Designing an antibody Fv against HypC

A phenylalanine on a strand of HypC, a clostridial hydrogenase isoenzymes formation protein, lies at the heart of the site examined here, with a short serine–glycine turn beside it and a helix nearby. Binding effects in this account are predictions from computation, as are the structures; nothing has been measured.

Target sequence: MCIAVPVKVLSVYENEALIEFSGIKKKVNTSLIDNLKVGDYVLLHAGCAIEKVDKYKAEETLKLFNIISEEM

Starting design: VH: EVQLVESGGGLVQPGGSLRLSCAASGFDLYMWALHWVRQAPGQGLEWVAYIMPLLDDTSYADSVKGRFTISADTSKNTAYLQMNSLRAEDTAVYYCARDRGFFGFPGHKNGLLYWGQGTLVTVSS VL: DIQMTQSPSSLSASVGDRVTITCRASQSIYINLAWYQQKPGKAPKLLIYSASSLQSGVPSRFSGSRSGTDFTLTISSLQPEDFATYYCQQQGSDDNEITFGQGTKVEIK

Co-folded model of the target and the binder:
């Protein structure tokens, strides 16, 4: 099941952003997103950033994913 | 409860192939890096590869590049290590492992908390 | 590539001794270092993460410290169950790959 996951942006480049998740850093394509800034959250789907998300909603979603994963 | 269970180890001749499986439970493999680590008899730990399905990202140790392929089937919550062109020096116990996470969040480099029991691969004539 | 130099390769000690094991990184890895204990026939067990944080369920006689690129695991009073092999492990801030030190075998004197 493919799901979109919010991740925090650590660095911004022309058409890419650096993110870190599960101890893995990677530049992901952000060409679909305007005005991206360090500290913003983006939704990742299949290795691509598809939109910005509200920080509060992103952090709540990450808590739910983490809670669900710990209970599985 | 987070669990990792390796399978698929066995005896294989040099030049042969073998596919290892790492069945994960208690977490969604899609959102976590999964690592393979091996240990030759009487030797230290050697990192082999990771797969991070969310990021569509893999990486391999130089000793196995071009011969091993890591993959995942997230619908089965299982990772695989396809080992081709096997050599005697690939003889080892193969573990899969997942990082600890930070306060239950993925993200920081916090060591490998969860390990499987290991599966033995012996490459011998 | 980040190299980890772990020392000593082995040591002999008695129950109650203070034991110190060292890892040096070839370049800065910040606090991204973990320590593991491994007994024969078993998977490694995480002891210390982020250089100095004690994993839940690990006895307080284990501690970790950092000075620059030098990292130390200390067992304040060695117990019979601590005779094992210990490994450090890094995953540097810009490197997603993992490197283990070569291990330190702690044996009964």
């Amino acid at each position: 099941m493919c799901i979109a996951v919010p991740v925090k942006v650590l660095s911004v480049y022309e058409n890419e952003a650096l993110i870190e998740f599960s101890g893995i850093k990677k530049k992901v394509n952000t060409s679909l997103i305007d005005n991206l800034k360090v500290g913003d959250y983006v939704l990742l789907h299949a290795g691509c950033a598809i939109e910005k998300v509200d920080k509060y909603k992103a952090e709540e979603t990450l808590k739910l994913f983490n809670i669900i994963s710990e209970e599985m | 409860e987070v669990q990792l269970v390796e399978s698929g180890g066995g005896l294989v001749q040099p030049g042969g192939s073998l596919r290892l499986s790492c069945a994960a439970s208690g977490f969604d493999l899609y959102m976590w890096a999964l690592h393979w680590v091996r240990q030759a008899p009487g030797q230290g730990l050697e990192w082999v590869a990771y797969i991070m399905p969310l990021l569509d990202d893999t990486s391999y140790a130089d000793s196995v590049k071009g011969r091993f392929t890591i993959s995942a089937d997230t619908s089965k919550n299982t990772a695989y290590l396809q080992m081709n062109s096997l050599r005697a020096e690939d003889t080892a116990v193969y573990y899969c492992a997942r990082d600890r996470g930070f306060f239950g969040f993925p993200g920081h480099k916090n060591g490998l908390l969860y390990w499987g029991q290991g599966t033995l691969v012996t490459v011998s004539s | 590539d980040i190299q980890m130099t772990q020392s000593p390769s082995s040591l002999s000690a008695s129950v109650g001794d203070r034991v110190t094991i060292t890892c040096r990184a070839s370049q800065s890895i910040y606090i991204n270092l973990a320590w593991y204990q491994q007994k024969p026939g078993k998977a490694p067990k995480l002891l210390i993460y982020s250089a100095s944080s004690l994993q839940s369920g690990v006895p307080s006689r284990f501690s970790g410290s950092r000075s620059g690129t030098d990292f130390t695991l200390t067992i304040s009073s060695l117990q019979p169950e601590d005779f094992a092999t210990y490994y450090c492990q890094q995953q540097g801030s810009d490197d997603n790959e993992i490197t283990f030190g070569q291990g330190t075998k702690v044996e009964i004197k």

HC and LC mark the antibody's heavy and light chains, each numbered sequentially, and residues without a chain label belong to the target. HC positions 26–33 lie in CDR-H1, 50–57 in CDR-H2 and 98–114 in CDR-H3, while LC 91–96 lie in CDR-L3. Each round mutates the working design, the best so far, and is compared with it.

Round 1. The mutations are HC Leu54→Tyr, Phe103→His and Phe105→Tyr. HC Leu54 rests against Val5, Phe21 and Leu44, HC Phe105 against Leu62 and Lys63, and HC Phe103 has no steady contact. The variant is predicted to bind more weakly and is set aside. No reliable pose emerges, so crowding of the hydrophobic patch by the larger tyrosine at HC 54 is only a guess.

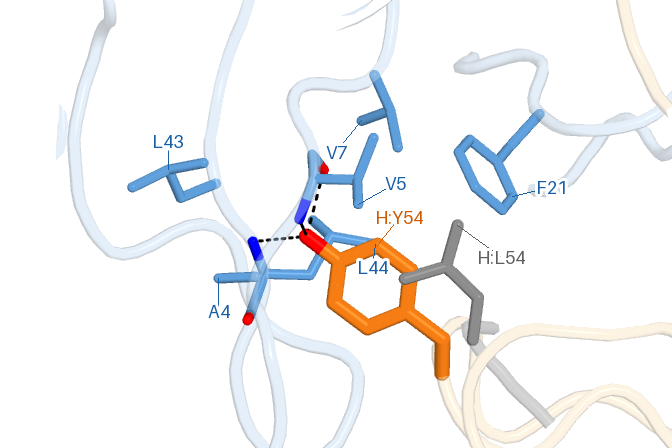
HC Leu54→Tyr near Val5, Phe21 and Leu44, with the old side chain gray, the new one orange and target residues blue. These views use one predicted model apiece and draw its polar contacts as dashes; the text follows the consensus of the predictions, so the two can differ.

Round 2. HC Asp28→Trp and LC Asp95→Thr replace acidic residues that make no lasting contact. The modelled interface improves, and both mutations enter the working design. The tryptophan lies against Met1 and Ile3, while the threonine still has no partner. Covering the target's hydrophobic N-terminus is the likely benefit, although removing negative charge may also matter.

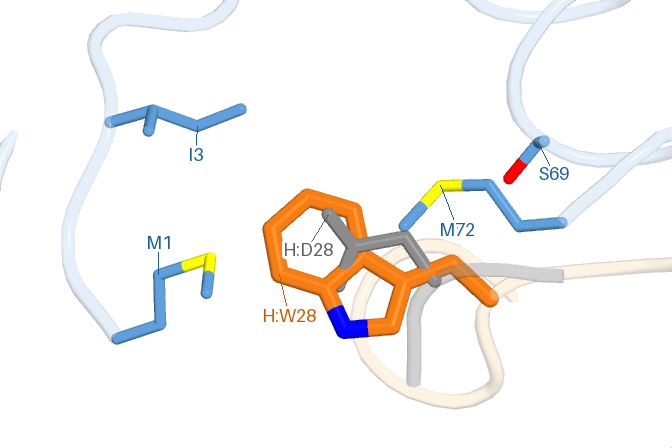
HC Asp28→Trp with Met1, Ile3, Ser69 and Met72.

Round 3. HC Met31→Ile alters a contact with Phe65, and HC Phe102→Ile a contact with Phe21. Predicted binding is essentially unchanged, so the working design stands. Both isoleucines keep those partners, and HC Ile31 also reaches Val5. These hydrophobic exchanges seem tolerated, unless their effects cancel.

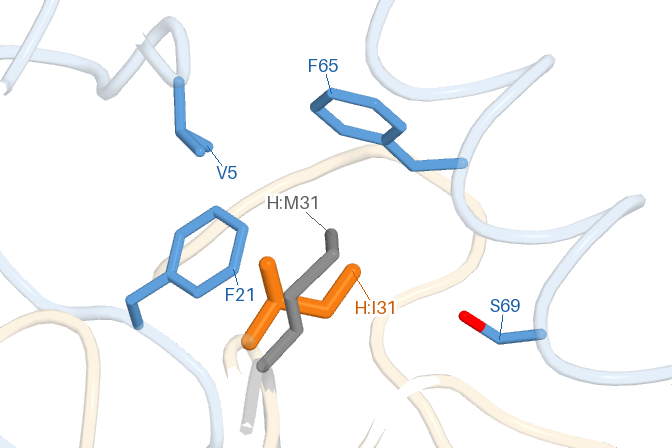
HC Met31→Ile with Val5, Phe21, Phe65 and Ser69.

Round 4. HC Asp99→Asn accompanies LC Ser93→Leu and Asp94→Tyr. HC Asp99 hydrogen-bonds to Ser22, the backbone of LC Ser93 bonds to Lys25, and LC Asp94 only grazes that lysine. The predicted effect is positive, and all three are kept. HC Asn99 retains the bond to Ser22 and also engages its backbone, plausibly because an amide can donate hydrogen bonds where a carboxylate cannot. The new LC residues touch the target only lightly, but HC Phe27 and Trp32 gain contact with Glu70, so the credit cannot be assigned.

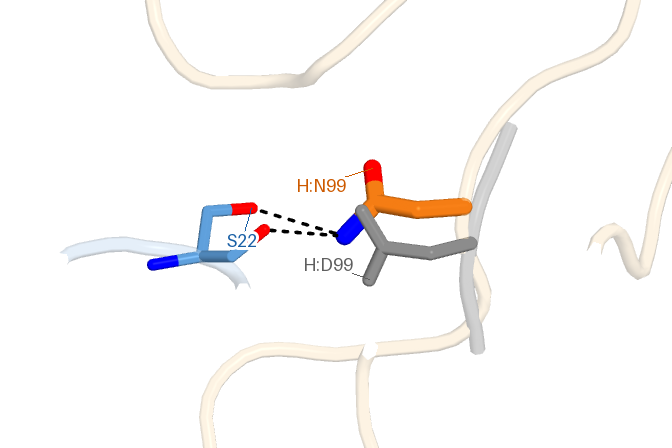
HC Asp99→Asn beside Ser22.

Round 5. HC Leu55→Thr and Phe102→Ile are combined with LC Asn96→His. HC Leu55 touches Ile24 and bonds through its backbone to Lys26, and HC Phe102 now meets Phe21, Ser22, Phe65 and Asn66. LC Asn96 rests on Ile24 and Lys25, bonding to the lysine's backbone. The modelled interface deteriorates sharply, and the variant is dropped without a credible pose. Since HC Ile102 was tolerated in round 3, suspicion falls on the two mutations beside Ile24.

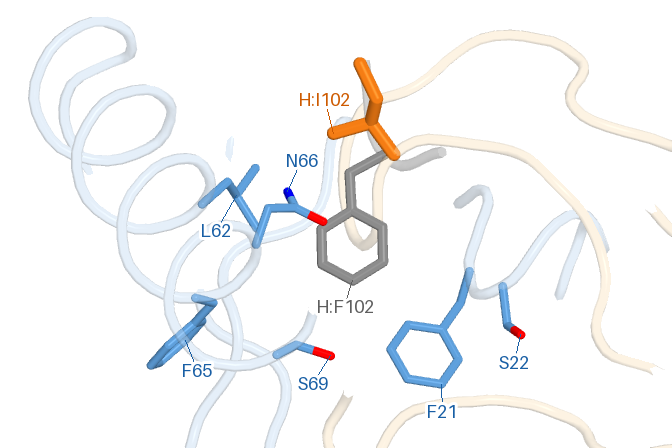
HC Phe102→Ile with Phe21, Ser22, Leu62, Phe65 and Asn66.

Round 6. HC Tyr50→Arg changes a ring lying on Ile24, and HC Arg98→Leu changes the salt-bridge partner of Glu70. The pair is predicted to impair binding severely and is discarded. The pose is uncertain, but placing a charge against isoleucine and depriving glutamate of its counter-charge could each be costly.

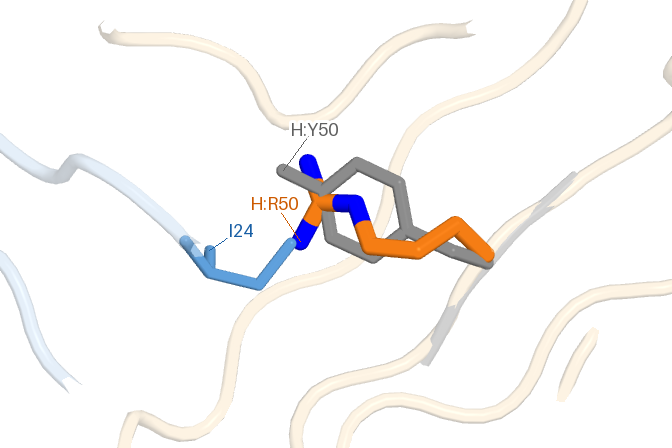
HC Tyr50→Arg near Ile24, with the variant laid onto the earlier design's pose.

Round 7. HC Phe102→Ile is paired with HC Phe105→Pro. The first phenylalanine contacts Phe21, Ser22, Phe65 and Asn66; the second no longer touches the target steadily. This variant is predicted to bind more tightly and becomes the working design. HC Ile102 lies against Phe21, Phe65 and Asn66 and forms a backbone-to-backbone hydrogen bond with Ser22. The proline makes no contact but may stiffen the loop. Because the isoleucine brought no gain in earlier combinations, its benefit may depend on context.

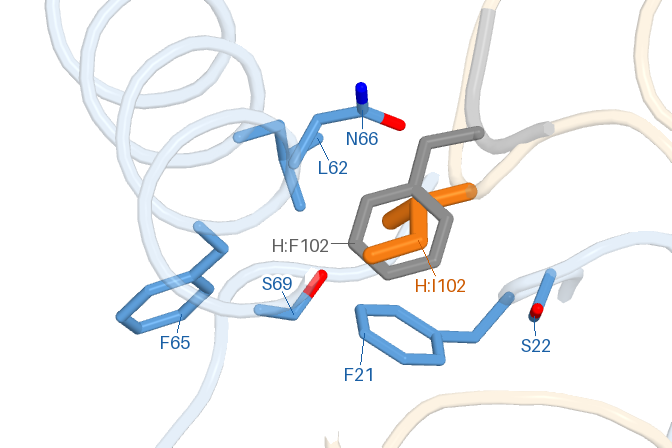
HC Phe102→Ile with Phe21, Ser22, Leu62, Phe65 and Asn66.

Round 8. The mutations are HC Met31→Ile, HC Lys109→Ala and LC Tyr94→Asp. HC Met31 touches Phe65 and bonds through its backbone to Ser22, HC Lys109 forms a salt bridge with Glu20, and LC Tyr94 leans on Leu18. The predicted effect is negative, and none is retained. HC Ile31 preserves the methionine's contacts, but the salt bridge and the Leu18 contact vanish, as do backbone bonds from LC Gly92 and Thr95 to Lys25. A loosened CDR-L3 is one possible cause.

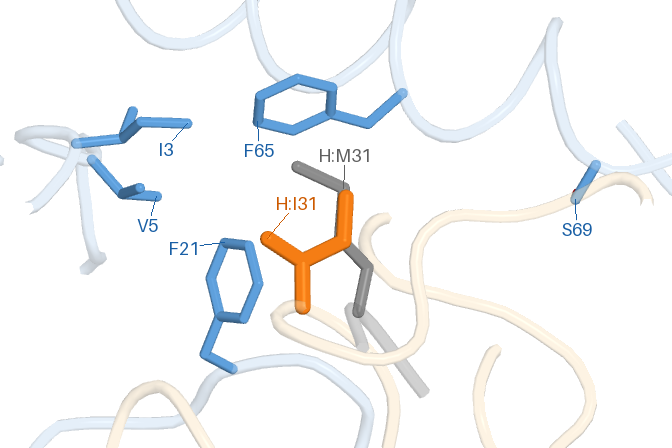
HC Met31→Ile with Ile3, Val5, Phe21 and Phe65.

Round 9. HC Gly26→Leu, Leu55→Met and Phe103→Met come together. HC Gly26 skims Ser69 and Glu70, HC Leu55 covers Phe21 and Ile24, and HC Phe103 spans Glu59, Leu62 and Lys63. Weaker binding is predicted, leaving the working design unchanged. HC Met55 extends to Ile19 and Glu20, but HC Met103 keeps only Leu62. Beside the new HC Leu26, HC Phe27 and Trp28 lose their hold on Glu70 and Ser69. The losses along the helix apparently outweigh the added strand contacts.

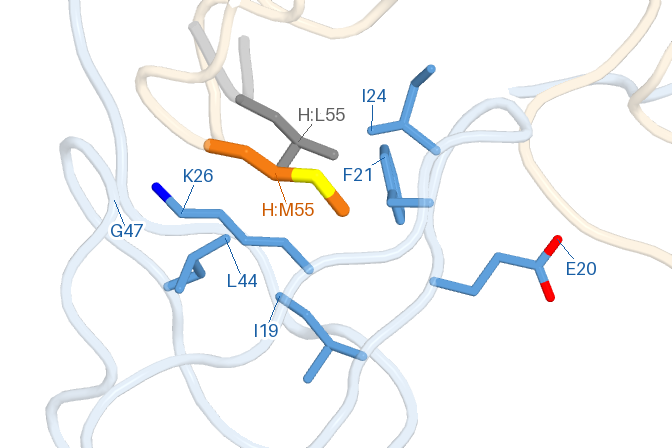
HC Leu55→Met with Ile19, Glu20, Phe21, Ile24 and Lys26.

Round 10. HC Tyr50→Trp, Asp56→Glu and Ile102→Gly alter, respectively, a contact with Ile24, a glancing contact with Lys26, and the residue lying against Phe21, Phe65 and Asn66. The modelled interface deteriorates, so the variant goes no further. The first two replacements keep their partners, whereas HC Gly102 loses every contact, including the backbone bond to Ser22. The vacated hydrophobic space is the likeliest explanation.

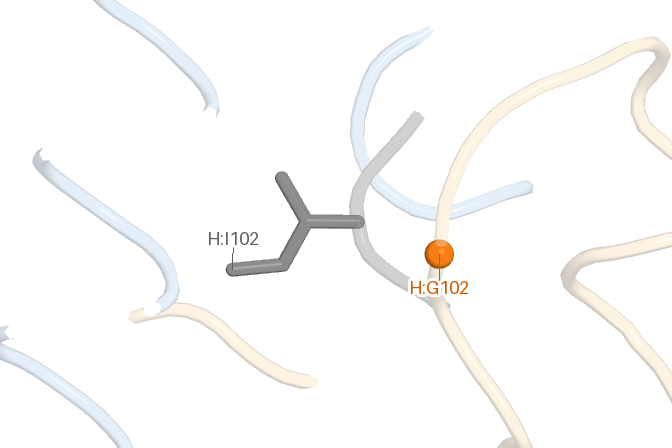
HC Ile102→Gly, with the old binder laid onto the new pose and no target residue close enough to be drawn.

Round 11. HC Arg98→Thr replaces the partner of Glu70, while HC Gly101→Asn and Asn110→Ser change residues that brush the Ser22–Gly23 turn. The variant is predicted to bind far more weakly and is rejected. HC Thr98 has no target contact, and HC Phe27 and Trp32 also part from Glu70. Together with round 6, this suggests that the salt bridge helps hold neighbouring residues on the helix.

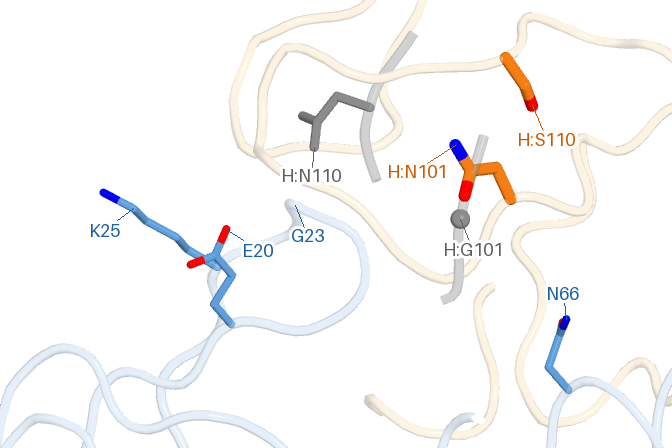
HC Gly101→Asn and Asn110→Ser with Glu20, Gly23, Lys25 and Asn66.

Round 12. The mutations are HC Phe27→Tyr, Lys109→Ala and Gly111→Ala. HC Phe27 rests on Glu70, HC Lys109 pairs with Glu20, and HC Gly111 has no steady partner. The set is predicted to improve binding and is carried forward. HC Tyr27 stays on Glu70, the Glu20 salt bridge disappears, and HC Asn110 and LC Gln91 engage Gly23. The alanines may let the loop settle against the turn, although HC Ala109 also featured in the setback of round 8. That salt bridge, at least, appears dispensable.

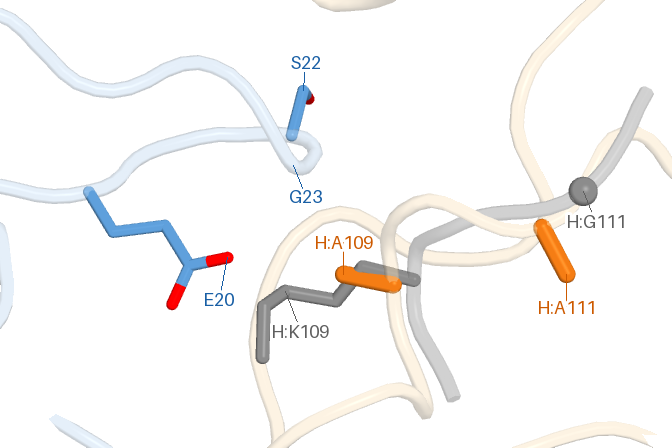
HC Lys109→Ala and Gly111→Ala near Glu20, Ser22 and Gly23.

Round 13. HC Met52→Leu changes a residue touching Phe21, Ser22 and Ile24, and HC Asn99→Gly one that bonds to the Ser22 backbone. The predicted effect is negative, and the working design stays. The leucine keeps the methionine's partners, but the glycine contacts nothing, which points to the missing amide as the probable cause.

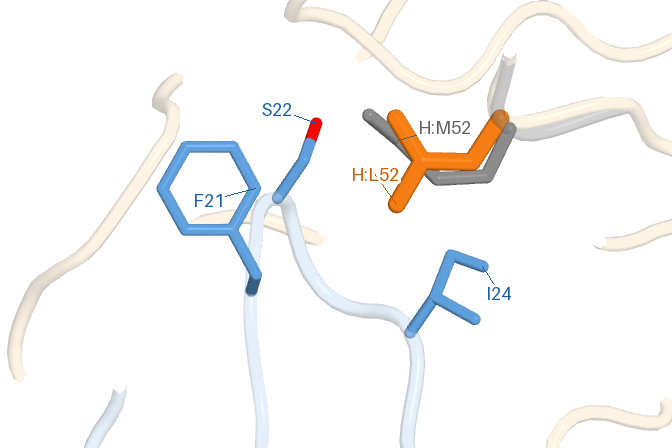
HC Met52→Leu with Phe21, Ser22 and Ile24.

Round 14. HC Leu54→Tyr and Asn99→Gly join LC Thr95→Ser. The original residues respectively cover Val5 and Phe21, bond to Ser22, and make a backbone bond to Lys25. Binding is predicted to weaken, and the mutations are not adopted. HC Tyr54 adds hydrogen bonds to the backbones of Ile3 and Leu44, but HC Gly99 loses Ser22 and LC Ser95 scarcely reaches Lys25. Those losses may mask any value the tyrosine has.

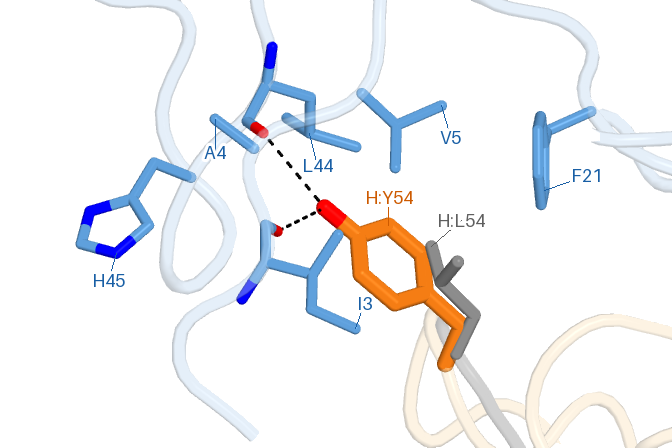
HC Leu54→Tyr with Ile3, Val5, Phe21 and Leu44.

Round 15. HC Tyr27→Gly and Tyr114→Phe alter a firm and a faint contact with Glu70. HC Ile102→Leu reshapes the side chain against Phe21, Leu62, Phe65 and Asn66. The modelled interface deteriorates, and the variant is set aside. The leucine keeps the hydrophobic partners, but its backbone bonds to Asn66 instead of Ser22. HC Gly27 leaves Glu70, and HC Trp28 loses Ile3 and Ser69, suggesting that the ring at HC 27 supports its neighbour.

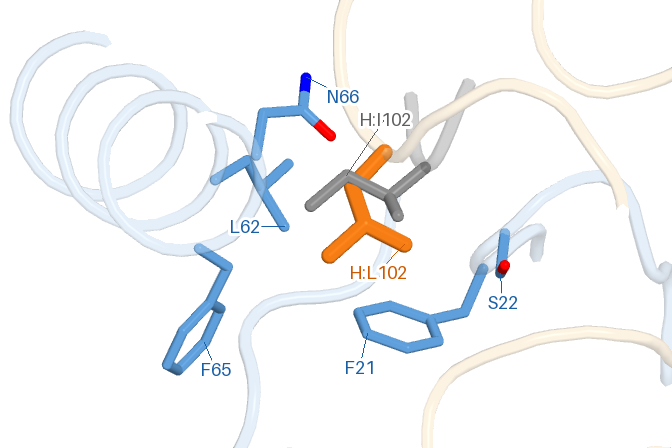
HC Ile102→Leu with Phe21, Ser22, Leu62, Phe65 and Asn66.

Round 16. HC Tyr30→Trp is tested with LC Gln91→Arg and Leu93→Phe. HC Tyr30 touches Ile3 and bonds to the Met1 backbone, LC Gln91 bonds to the Gly23 backbone, and LC Leu93 grazes Lys25. The combination is predicted to impair binding and is dropped. The tryptophan lies on Met1 and Ile3 without the hydrogen bond, and the phenylalanine adds little contact. The arginine keeps the Gly23 bond but brings its charge close to Lys25, where repulsion is plausible.

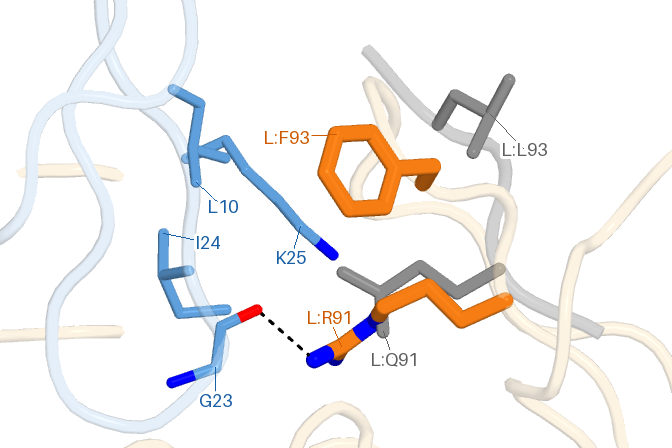
LC Gln91→Arg and Leu93→Phe with Leu10, Gly23, Ile24 and Lys25.

Round 17. HC Arg98→Thr and LC Asn96→Phe replace the residues that pair with Glu70 and bond to the Lys25 backbone. The predicted effect is strongly negative, and neither is kept. The pose shifts, both polar interactions disappear, and HC Tyr27 and Trp28 lose contact with Glu70 and Ser69. LC Phe96 still touches Ile24, but a ring cannot supply the amide's hydrogen bond. Two anchors have probably been released at once.

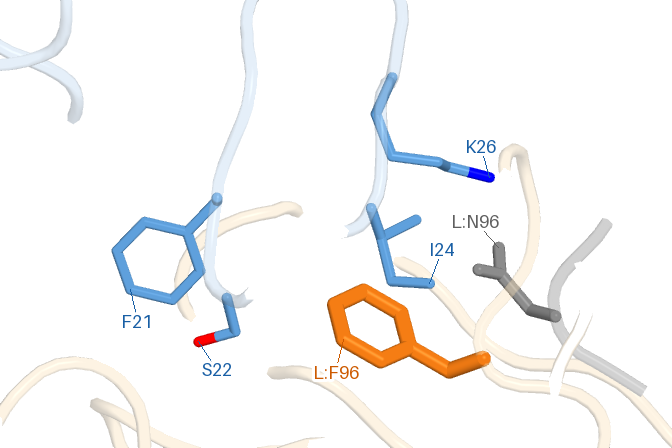
LC Asn96→Phe near Phe21, Ser22, Ile24 and Lys26, with the old binder laid onto the new pose.

The best design is the one from round 12, which has a confidently modelled interface and is predicted to bind far more tightly than the start. It carries HC Tyr27, Trp28, Asn99, Ile102, Pro105, Ala109 and Ala111, with LC Leu93, Tyr94 and Thr95.

Final design: VH: EVQLVESGGGLVQPGGSLRLSCAASGYWLYMWALHWVRQAPGQGLEWVAYIMPLLDDTSYADSVKGRFTISADTSKNTAYLQMNSLRAEDTAVYYCARNRGIFGPPGHANALLYWGQGTLVTVSS VL: DIQMTQSPSSLSASVGDRVTITCRASQSIYINLAWYQQKPGKAPKLLIYSASSLQSGVPSRFSGSRSGTDFTLTISSLQPEDFATYYCQQQGLYTNEITFGQGTKVEIK

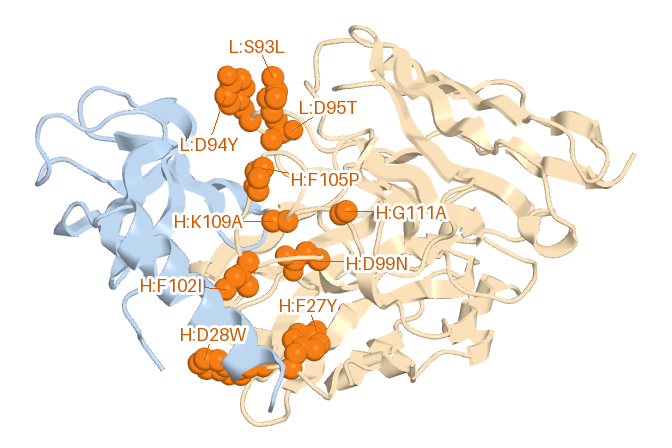
The final complex, with the target pale blue, the binder pale orange and side chains that differ from the start as orange spheres.

The predictions favor a hydrophobic centre held by polar anchors, although no mutation was tested alone. Phe21, Ile24 and Phe65 call for nonpolar cover, supplied by HC Met31, Tyr50, Met52, Leu54, Leu55 and Ile102. Aromatic residues suit the edges: HC Trp28 and Tyr30 at Met1 and Ile3, HC Tyr27 and Trp32 at Glu70, and HC Phe103 along Glu59, Leu62 and Lys63. The backbone of Ser22, Gly23 and Lys25 is well served by the amides of HC Asn99, LC Gln91 and LC Asn96. Glu70 appears to need HC Arg98, since every variant lacking it is predicted to bind far more weakly, whereas Glu20 can go unpaired. The predictions argue against glycine at HC 27, 99 or 102, rings at LC 96, and added positive charge beside Ile24 or Lys25.